A single phenylalanine stands proud on this target, on a helix near the end of the chain, with a glycine and two glutamines close by. Around it lies a broad helical surface: a greasy stretch of leucines and a valine on one side, and a more polar edge of asparagine, threonine and glutamate on the other. The target is a YlbF family regulator from Tissierellia bacterium, and the binder is a 91-residue minibinder.

Target sequence: MNPYDKARELAKAIEGSAQYKNFQEAKALIEEKPSAKAMVEDFQKKQLELQKRVLAGEEIDEKAQENLQELYSVLALDPDAANFLNTEFSLGQMIQEIMNILTDVLER

Starting design: SEEEEDEEGDEILEALARRFGMSFFYALKIRRLMRRLEEAEDEEEIERLKLKIRIKLMQLKMMAIVQGYSPEQMAAFDEMERRILEAIAAR

Folding the sequences together gives this model.
């Protein structure tokens, strides 16, 4: 069994997956909606800032969590923004599960 | 087992990740691993935890690429990654 051939097959499987296609479609739709795109980008910036504070060992500020939850609730009212966030999460989850399969071998 | 404990904790953190993002989920996993590393005394366990942290950082960086981090955001990520790698190397 040639692992390079299997890796190429995996790449094609990812590209043909519902998760990848749904994400690409949702991304294209958001690009056509400047207001929704700006809100998604602001949400992602706040996610990144919270991520950085966690990695620095800071306790999660309750106000920051409430602010992010409130913004998410507003974004969820726009079906295209909500779908973009859902597809981004689903794609990320699939990629991480695949990475876990690979890295589990290396951790043995 | 460690893998079963990680999966159980992952389910709880995954519920939060839908609202705070997949990258937030992975940041919490990295901090959890770093806390376990601080408490570890067995050399084999220490090296295993270091490897897990490095792998999770690579996964987090892949998410940064998917999310389209700007050059400034990626530079900030790289600096934070460097500090974490230095901290775990000291063990």
């Amino acid at each position: 069994m040639n692992p390079y051939d299997k890796a190429r097959e995996l790449a094609k499987a990812i590209e043909g997956s519902a998760q990848y296609k749904n994400f690409q479609e949702a991304k294209a739709l958001i690009e056509e909606k400047p207001s929704a795109k700006a809100m998604v980008e602001d949400f992602q910036k706040k996610q990144l800032e919270l991520q950085k504070r966690v990695l620095a060992g800071e306790e999660i500020d309750e106000k920051a969590q409430e602010n992010l939850q409130e913004l998410y609730s507003v974004l969820a009212l726009d079906p295209d923004a909500a779908n973009f966030l859902n597809t981004e999460f689903s794609l990320g989850q699939m990629i991480q599960e695949i990475m876990n399969i690979l890295t589990d071998v290396l951790e043995r | 087992s460690e893998e079963e404990e990680d999966e159980e904790g992952d389910e709880i953190l995954e519920a939060l990740a839908r609202r705070f993002g997949m990258s937030f989920f992975y940041a919490l996993k990295i901090r959890r691993l770093m806390r376990r590393l601080e408490e570890a005394e067995d050399e084999e366990e220490i090296e295993r935890l270091k490897l897990k942290i490095r792998i999770k950082l690579m996964q987090l960086k892949m998410m940064a690429i998917v999310q389209g981090y700007s050059p400034e955001q990626m530079a900030a990520f790289d600096e934070m990654e460097r500090r974490i790698l230095e901290a775990i190397a000291a063990r």

The phenylalanine is target Phe89. The binder's first two helices cover it with Ala17, Arg18 and Met22, while Phe24, Ala27 and Arg31 on helix 2 lie along target Leu50, Val54 and Leu55. Helix 3 runs past target Met99, Asn100 and Thr103, and helix 4 reaches target Leu48 and Leu55. Each mutant below is built on the working design, which changes only when a mutant is predicted to bind better. All structures and binding outcomes here come from computation, none from measurement, and whether any design really binds is unknown.

## Arg31Phe/Gln59Lys

Arg31Phe/Gln59Lys vs. the working design: predicted weaker, so neither substitution is kept. On helix 2, Arg31 packs on target Val54, Leu55 and Gly57 and its side chain hydrogen-bonds to the backbone of Leu55. Phe31 keeps only Val54 and Gly57. On helix 3, Lys59 still reaches target Met99 and Asn100, but the binder's backbone bond to Gln96 is gone. Phenylalanine's inability to hydrogen-bond probably contributes.

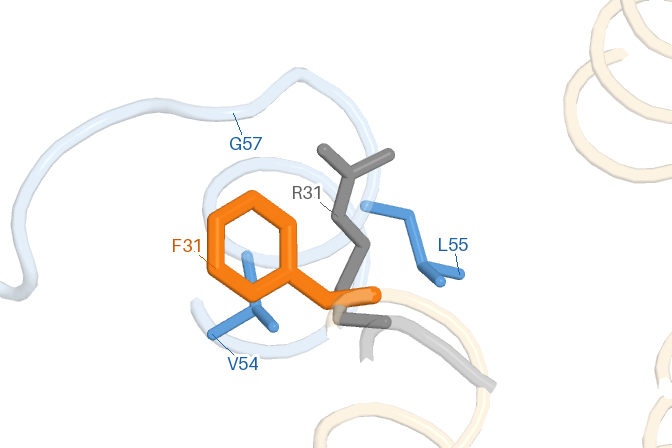
Arg31Phe beside target Val54, Leu55 and Gly57, with the old side chain gray, the new one orange and the target blue. Dashes in these pictures mark polar contacts in a single prediction; only those that persist from model to model count as bonds in the text.

## Glu14Lys/Phe24Tyr

Status of Glu14Lys/Phe24Tyr: predicted affinity diminished versus the working design, which stays unchanged. Residue 14, on helix 1, only grazes the target near Phe89 before and after. Tyr24, on helix 2, keeps Phe24's packing on target Leu50 and Val54 and adds a hydrogen bond to Gln65. That bond does not rescue the mutant, perhaps because a polar group suits this greasy patch poorly.

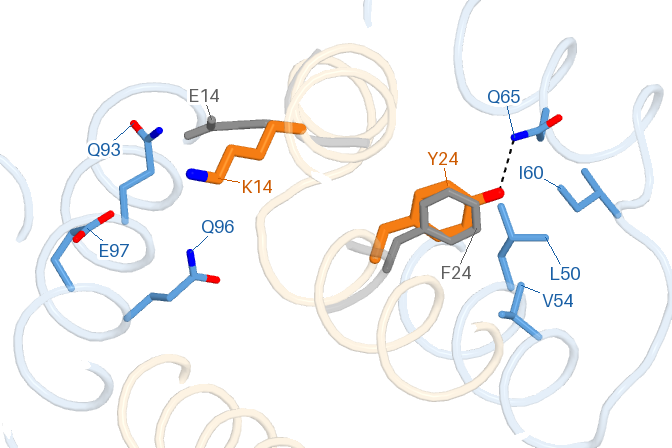
Phe24Tyr and Glu14Lys, with target Leu50, Val54 and Gln65 near the first and Gln93 and Gln96 near the second.

## Phe77Tyr

The Phe77Tyr mutant's binding to the target is predicted to outperform the working design, and the substitution is carried forward. Phe77, on helix 4, makes only slight contact with target Gln51. Tyr77 packs on target Leu48 and Leu55 and hydrogen-bonds to Gln51. As the only substitution, it can take the credit: an aromatic ring with a polar hydroxyl seems to suit a spot where leucines meet a glutamine.

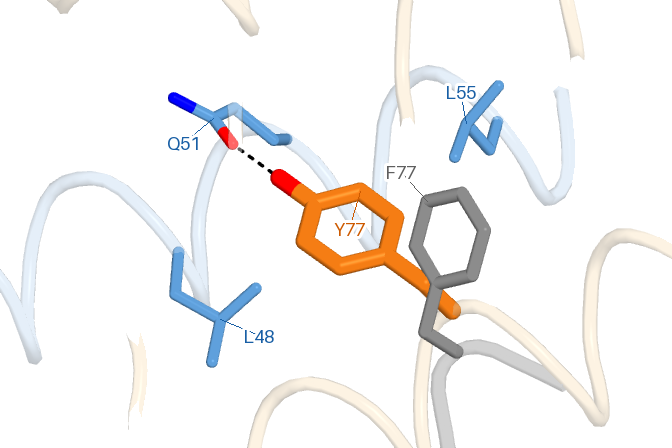
Phe77Tyr among target Leu48, Gln51 and Leu55.

## Glu14Asp/Arg31Ile/Gln59Asn

As a result of Glu14Asp/Arg31Ile/Gln59Asn, predicted affinity decreases sharply, and the working design stands. Asp14 loses Glu14's hydrogen bond to target Gln96. Ile31 keeps Val54 and Leu55 but gives up Gly57. Asn59 loses firm packing on Met99 and a hydrogen bond to Thr103, likely because its side chain is shorter. The three losses cannot be weighed separately.

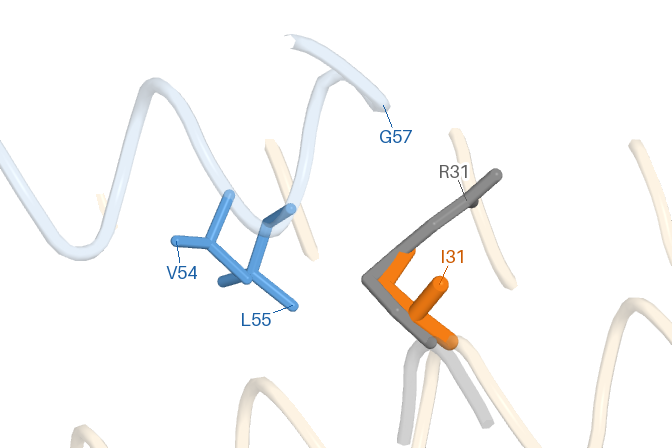
Arg31Ile beside target Val54, Leu55 and Gly57.

## Arg19Ala/Tyr77Glu

Arg19Ala/Tyr77Glu vs. the working design: predicted weaker, and not adopted. Arg19, on helix 1, packs on and hydrogen-bonds to target Gln69; Ala19 is too short to do either. Glu77 gives up Tyr77's packing on target Leu48 and Leu55 and its hydrogen bond to Gln51. A charged side chain is probably a poor partner for those leucines, though the two substitutions are not separated.

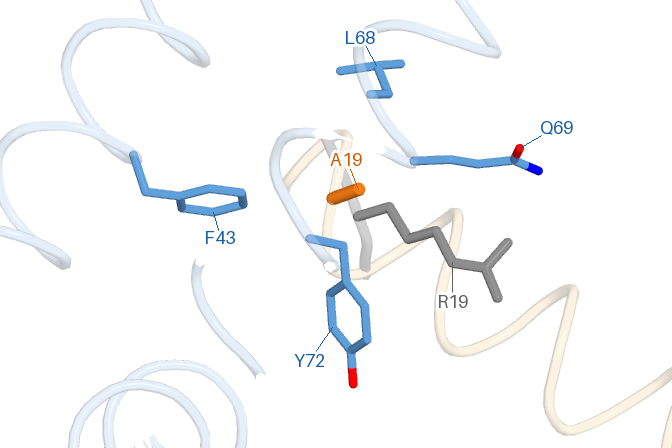
Arg19Ala near target Phe43, Leu68, Gln69 and Tyr72.

## Phe24His

Status of Phe24His: predicted affinity diminished versus the working design, so Phe24 remains. Here the substitution stands alone. Phe24 packs on target Leu50, Gln51, Val54 and Ile60, whereas His24 holds only Leu50. Histidine is more polar than phenylalanine, which may again count against it on this greasy patch.

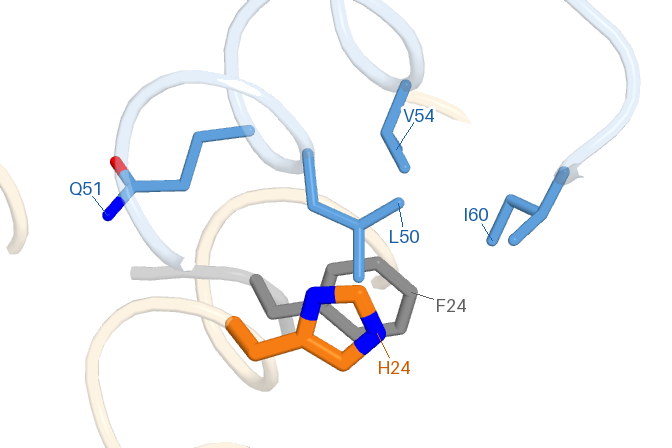
Phe24His with target Leu50, Gln51, Val54 and Ile60.

## Glu14Arg/Ile30Phe/Arg31Met/Lys52Gln

The Glu14Arg/Ile30Phe/Arg31Met/Lys52Gln mutant's binding is predicted to underperform the working design by a wide margin, and nothing is carried forward. Arg14 loses the hydrogen bond to target Gln96, and Met31 keeps Val54 but not Leu55 or Gly57. Phe30 still packs on Leu55, and residue 52, on helix 3, only brushes Glu107 either way. Like phenylalanine and isoleucine before it, methionine at 31 brings no hydrogen-bonding group, a possible part of the drop.

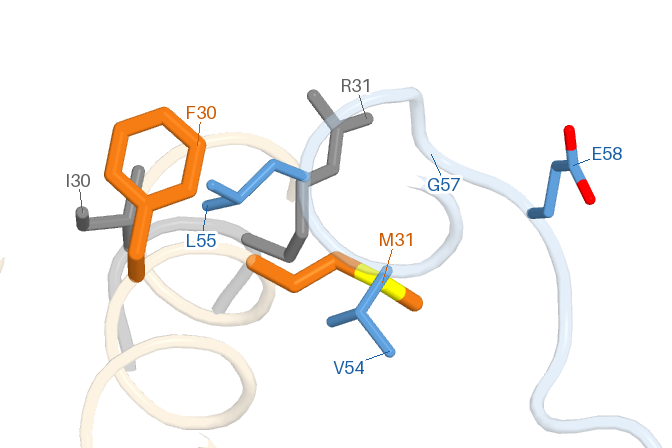
Arg31Met and Ile30Phe near target Val54, Leu55, Gly57 and Glu58.

## Gln67Glu/Ala76Val

As a result of Gln67Glu/Ala76Val, predicted affinity increases, and both substitutions join the working design. At 67, on helix 3, the binder's backbone bond to target Gln44 and the packing on Glu88 persist, though Glu67 now sets like charge near Glu88. On helix 4, Ala76 barely meets target Lys52, while the larger Val76 packs on both Leu48 and Lys52. That added packing is a plausible benefit, but the pair was not split.

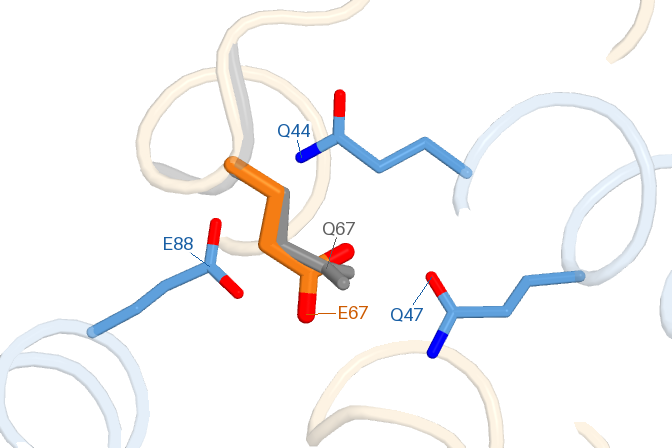
Gln67Glu near target Gln44, Gln47 and Glu88.

## Ile55Thr/Gln73Phe

Ile55Thr/Gln73Phe vs. the working design: predicted weaker, and left out. Thr55, on helix 3, keeps packing on target Thr103 and Glu107 and even gains a hydrogen bond to Glu107. Phe73, on helix 4, still packs on Leu48. Elsewhere, the binder loses hydrogen bonds from Gln59 to Thr103 and from Tyr69 to the backbone of Gln44, but the contacts at the changed positions do not explain the result.

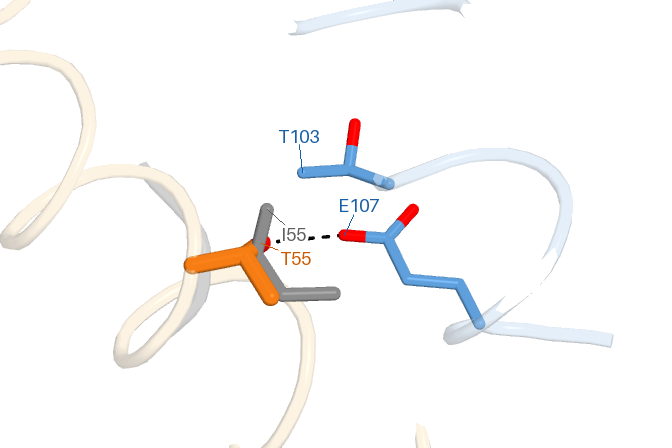
Ile55Thr beside target Thr103 and Glu107.

## Phe24Tyr/Val66Ile/Tyr77Phe/Met80Arg

Status of Phe24Tyr/Val66Ile/Tyr77Phe/Met80Arg: predicted affinity diminished versus the working design, which is retained. Tyr24 again gains a hydrogen bond to target Gln65. Ile66, on helix 3, packs on Leu91 and Ile95 just as Val66 does. Phe77 loses the hydrogen bond to Gln51 and keeps only Leu55, and Arg80, on helix 4, swaps packing on Lys52 for Ala56. The missing hydroxyl at 77 is one likely cost among four changes.

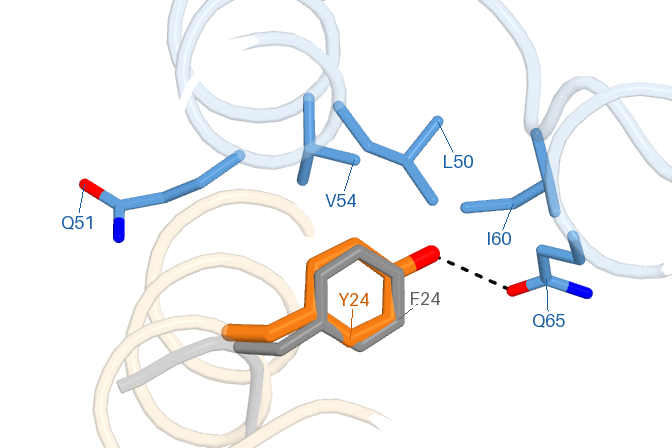
Phe24Tyr with target Leu50, Gln51, Val54, Ile60 and Gln65.

## Arg19Lys/Phe24Trp/Leu28Tyr/Ile30Met

The Arg19Lys/Phe24Trp/Leu28Tyr/Ile30Met mutant's binding is predicted to underperform the working design, and it is set aside. Lys19 keeps the hydrogen bond to target Gln69. Trp24 touches more than Phe24 did, adding Gln47, Val54 and Ile60. Tyr28, on helix 2, adds Ile60 to Val54, and Met30 stays on Leu55. By contacts alone this should not be worse, so the cause stays open.

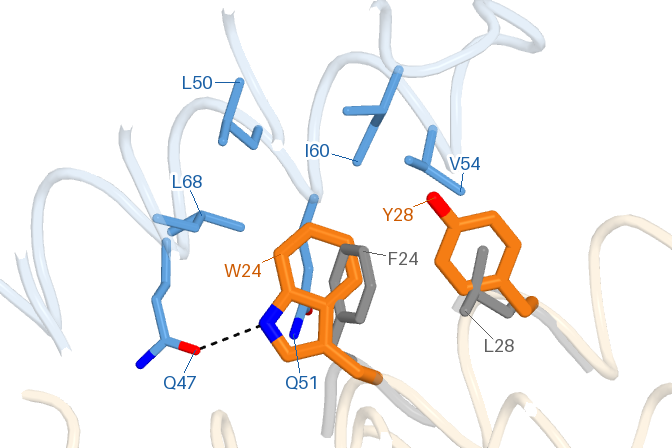
Phe24Trp and Leu28Tyr over target Gln47, Leu50, Gln51, Val54, Ile60 and Leu68.

## Met63Ala

As a result of Met63Ala, predicted affinity holds, and the working design keeps Met63. On helix 3, Met63 packs on target Gly92, Ile95 and Gln96; the much smaller Ala63 makes no lasting contact. This lone substitution suggests that the methionine's packing adds little to the prediction.

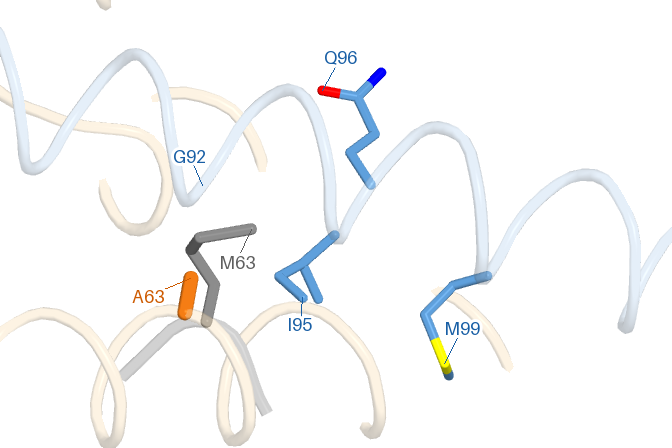
Met63Ala near target Gly92, Ile95, Gln96 and Met99.

## Ala17Val/Arg18Val/Ala27Leu/Glu67Gln

Ala17Val/Arg18Val/Ala27Leu/Glu67Gln vs. the working design: predicted much weaker, and rejected. Val17 and Val18 both lose touch with target Phe89, where Arg18 had packed. Leu27, on helix 2, keeps Ala27's contacts with Gln51 and Leu55. Gln67 removes the like charge near Glu88 and gains a hydrogen bond to Gln47, yet the mutant still falls. Valine's shorter reach at 18 may matter, but the blame cannot be divided.

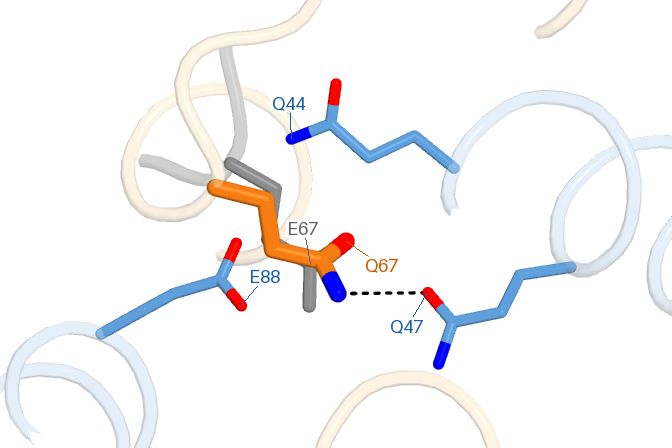
Glu67Gln with target Gln44, Gln47 and Glu88.

## Ile12Glu/Met22Leu/Gln59Lys

Status of Ile12Glu/Met22Leu/Gln59Lys: predicted affinity improved over the working design, and all three substitutions are carried forward. Residue 12, on helix 1, has no lasting target contact before or after. Leu22, on helix 2, stays packed on target Phe89 and Gly92, trading Gln96 for Gln93. Lys59 keeps Met99 and its hydrogen bonds to Asn100 and Thr103, and also packs on Thr103. Its long chain suits that polar edge, but no single change can be credited.

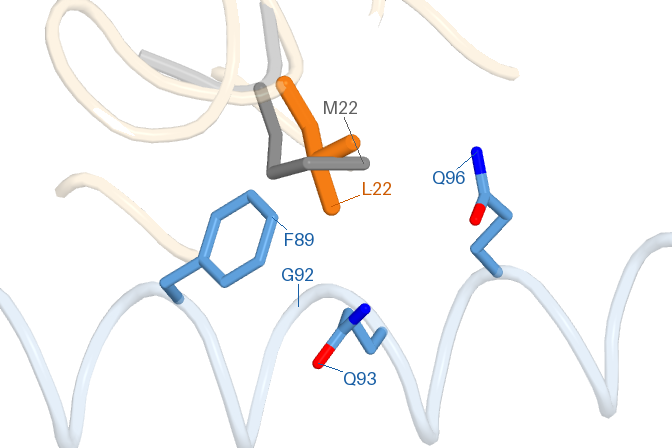
Met22Leu around target Phe89, Gly92, Gln93 and Gln96.

## Phe24Gly/Leu51Ile/Met58Val

The Phe24Gly/Leu51Ile/Met58Val mutant's binding is predicted to parallel the working design, which is kept. Gly24 has no side chain and loses Phe24's packing on target Leu50 and Gln51. On helix 3, Ile51 loses a faint touch on Glu107, and Val58 thins the contact with Met99. Parity despite these losses is surprising; new packing on Phe89 by Glu14 and Ala17 may compensate.

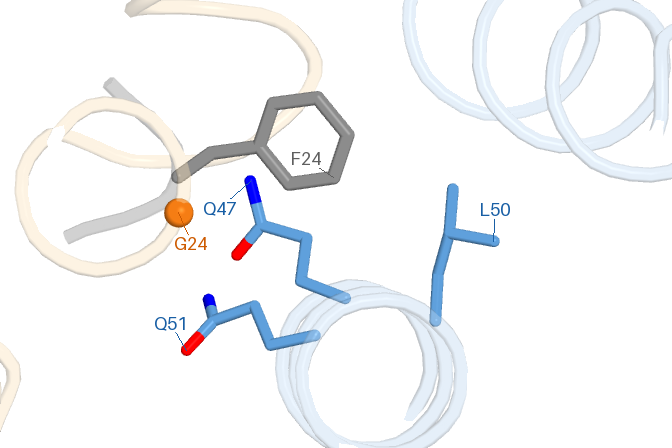
Phe24Gly near target Gln47, Leu50 and Gln51.

## Ala17Gly/Phe25Tyr/Arg31Tyr/Met34Arg

As a result of Ala17Gly/Phe25Tyr/Arg31Tyr/Met34Arg, predicted affinity increases, and all four substitutions enter the working design. Gly17 and Tyr25 make only glancing contact with target Phe89 and Gln96, as their predecessors did. Tyr31 keeps Val54 and Gly57 and extends to Glu58 and Glu59. Arg34, also on helix 2, takes over the side-chain hydrogen bond to the backbone of Leu55 that Arg31 gives up. That handover may help, though the four are untested apart.

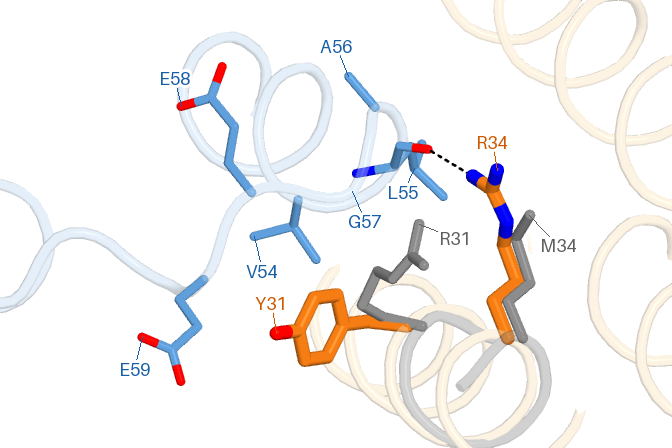
Arg31Tyr and Met34Arg along target Val54, Leu55, Ala56, Gly57, Glu58 and Glu59.

## Leu16Phe/Met62Val

Leu16Phe/Met62Val vs. the working design: predicted equivalent, so neither is adopted. Leu16, on helix 1, barely meets target Gln65, and Phe16 does not hold even that. Val62, on helix 3, keeps Met99 but loses Ile95, as expected of a smaller side chain. Neither loss appears costly.

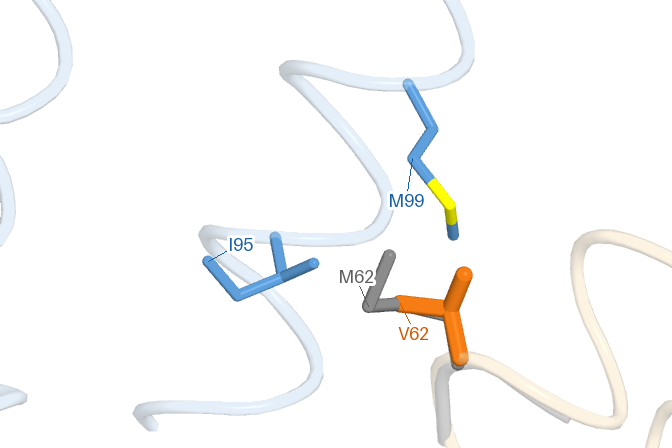
Met62Val beside target Ile95 and Met99.

## Leu16Phe/Leu22Met/Lys59Gln/Tyr77Phe

Status of Leu16Phe/Leu22Met/Lys59Gln/Tyr77Phe: predicted affinity diminished versus the working design, which stands. Phe16 now packs on target Gln65. Met22 keeps Phe89 but loses Gly92, Gln93 and Gln96; Gln59 loses Thr103; and Phe77 keeps its packing but not its hydrogen bond to Gln51. The lost hydroxyl at 77 again fits the decline, without being isolated here.

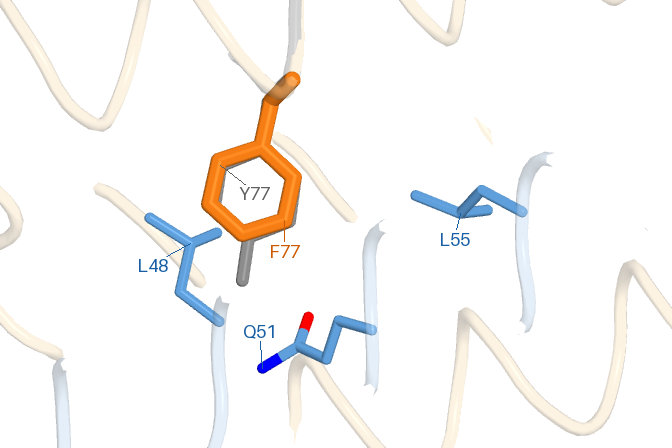
Tyr77Phe with target Leu48, Gln51 and Leu55.

## Ala27Val

The Ala27Val mutant's binding is predicted to parallel the working design, which keeps Ala27. Val27, slightly larger, holds target Gln51 and Leu55 and adds Val54. Meanwhile Leu28 loses Val54, and Tyr31 loses Gly57 and Glu58. The gain and losses may simply offset.

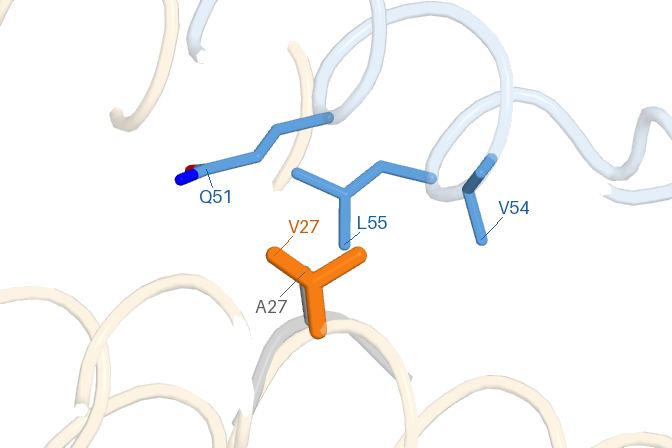
Ala27Val near target Gln51, Val54 and Leu55.

## The final design

The best design is therefore the Ala17Gly/Phe25Tyr/Arg31Tyr/Met34Arg mutant, which also carries the earlier gains at 12, 22, 59, 67, 76 and 77. It is predicted to bind far better than the starting design.

Final design: SEEEEDEEGDEELEALGRRFGLSFYYALKIYRLRRRLEEAEDEEEIERLKLKIRIKLMKLKMMAIVEGYSPEQMAVYDEMERRILEAIAAR

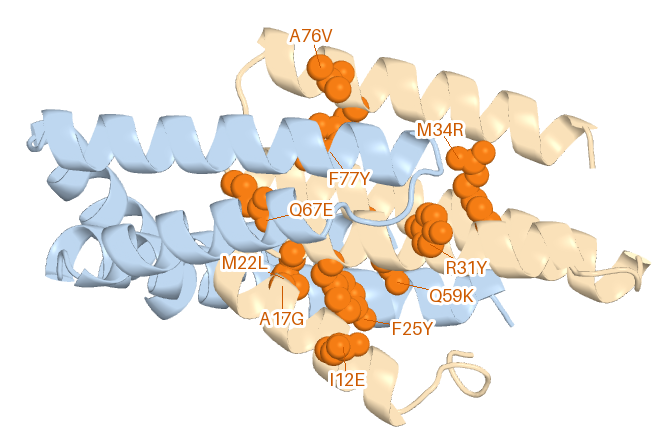
The whole final complex, target pale blue and binder pale orange, with side chains that differ from the starting design as orange spheres.

## What this target wants

The clearest lesson is at 77. The predictions favor tyrosine, whose ring packs on target Leu48 and Leu55 while its hydroxyl bonds to Gln51. It wins alone, and both returns to phenylalanine, like the change to glutamate, sit in weaker mutants.

At 24, on the greasy patch around Leu50, they favor phenylalanine over histidine and, less cleanly, over tyrosine and tryptophan. Glycine's parity, in company, warns against calling the ring essential.

At 31, phenylalanine, isoleucine and methionine all appear in weaker mutants, while tyrosine appears in a stronger one beside Arg34. A side chain that can both pack and hydrogen-bond looks the safer choice, with an arginine nearby for the backbone of Leu55.

Around Phe89, leucine at 22 is favored, and Arg18 is best left alone. Arg19 merits keeping for Gln69. At 59, lysine suits the Asn100 and Thr103 edge, though it also appeared in a weaker mutant; asparagine looks too short. Valine at 76 and glutamate at 67 came in together, the latter despite the nearby Glu88, so their separate worth is unsettled.

Positions 27 and 63 tolerate a small change, and so, it seems, does 62. The predictions advise against charge facing the leucines, against trading away hydrogen bonds at the polar edge, and against assuming that more contacts mean tighter binding.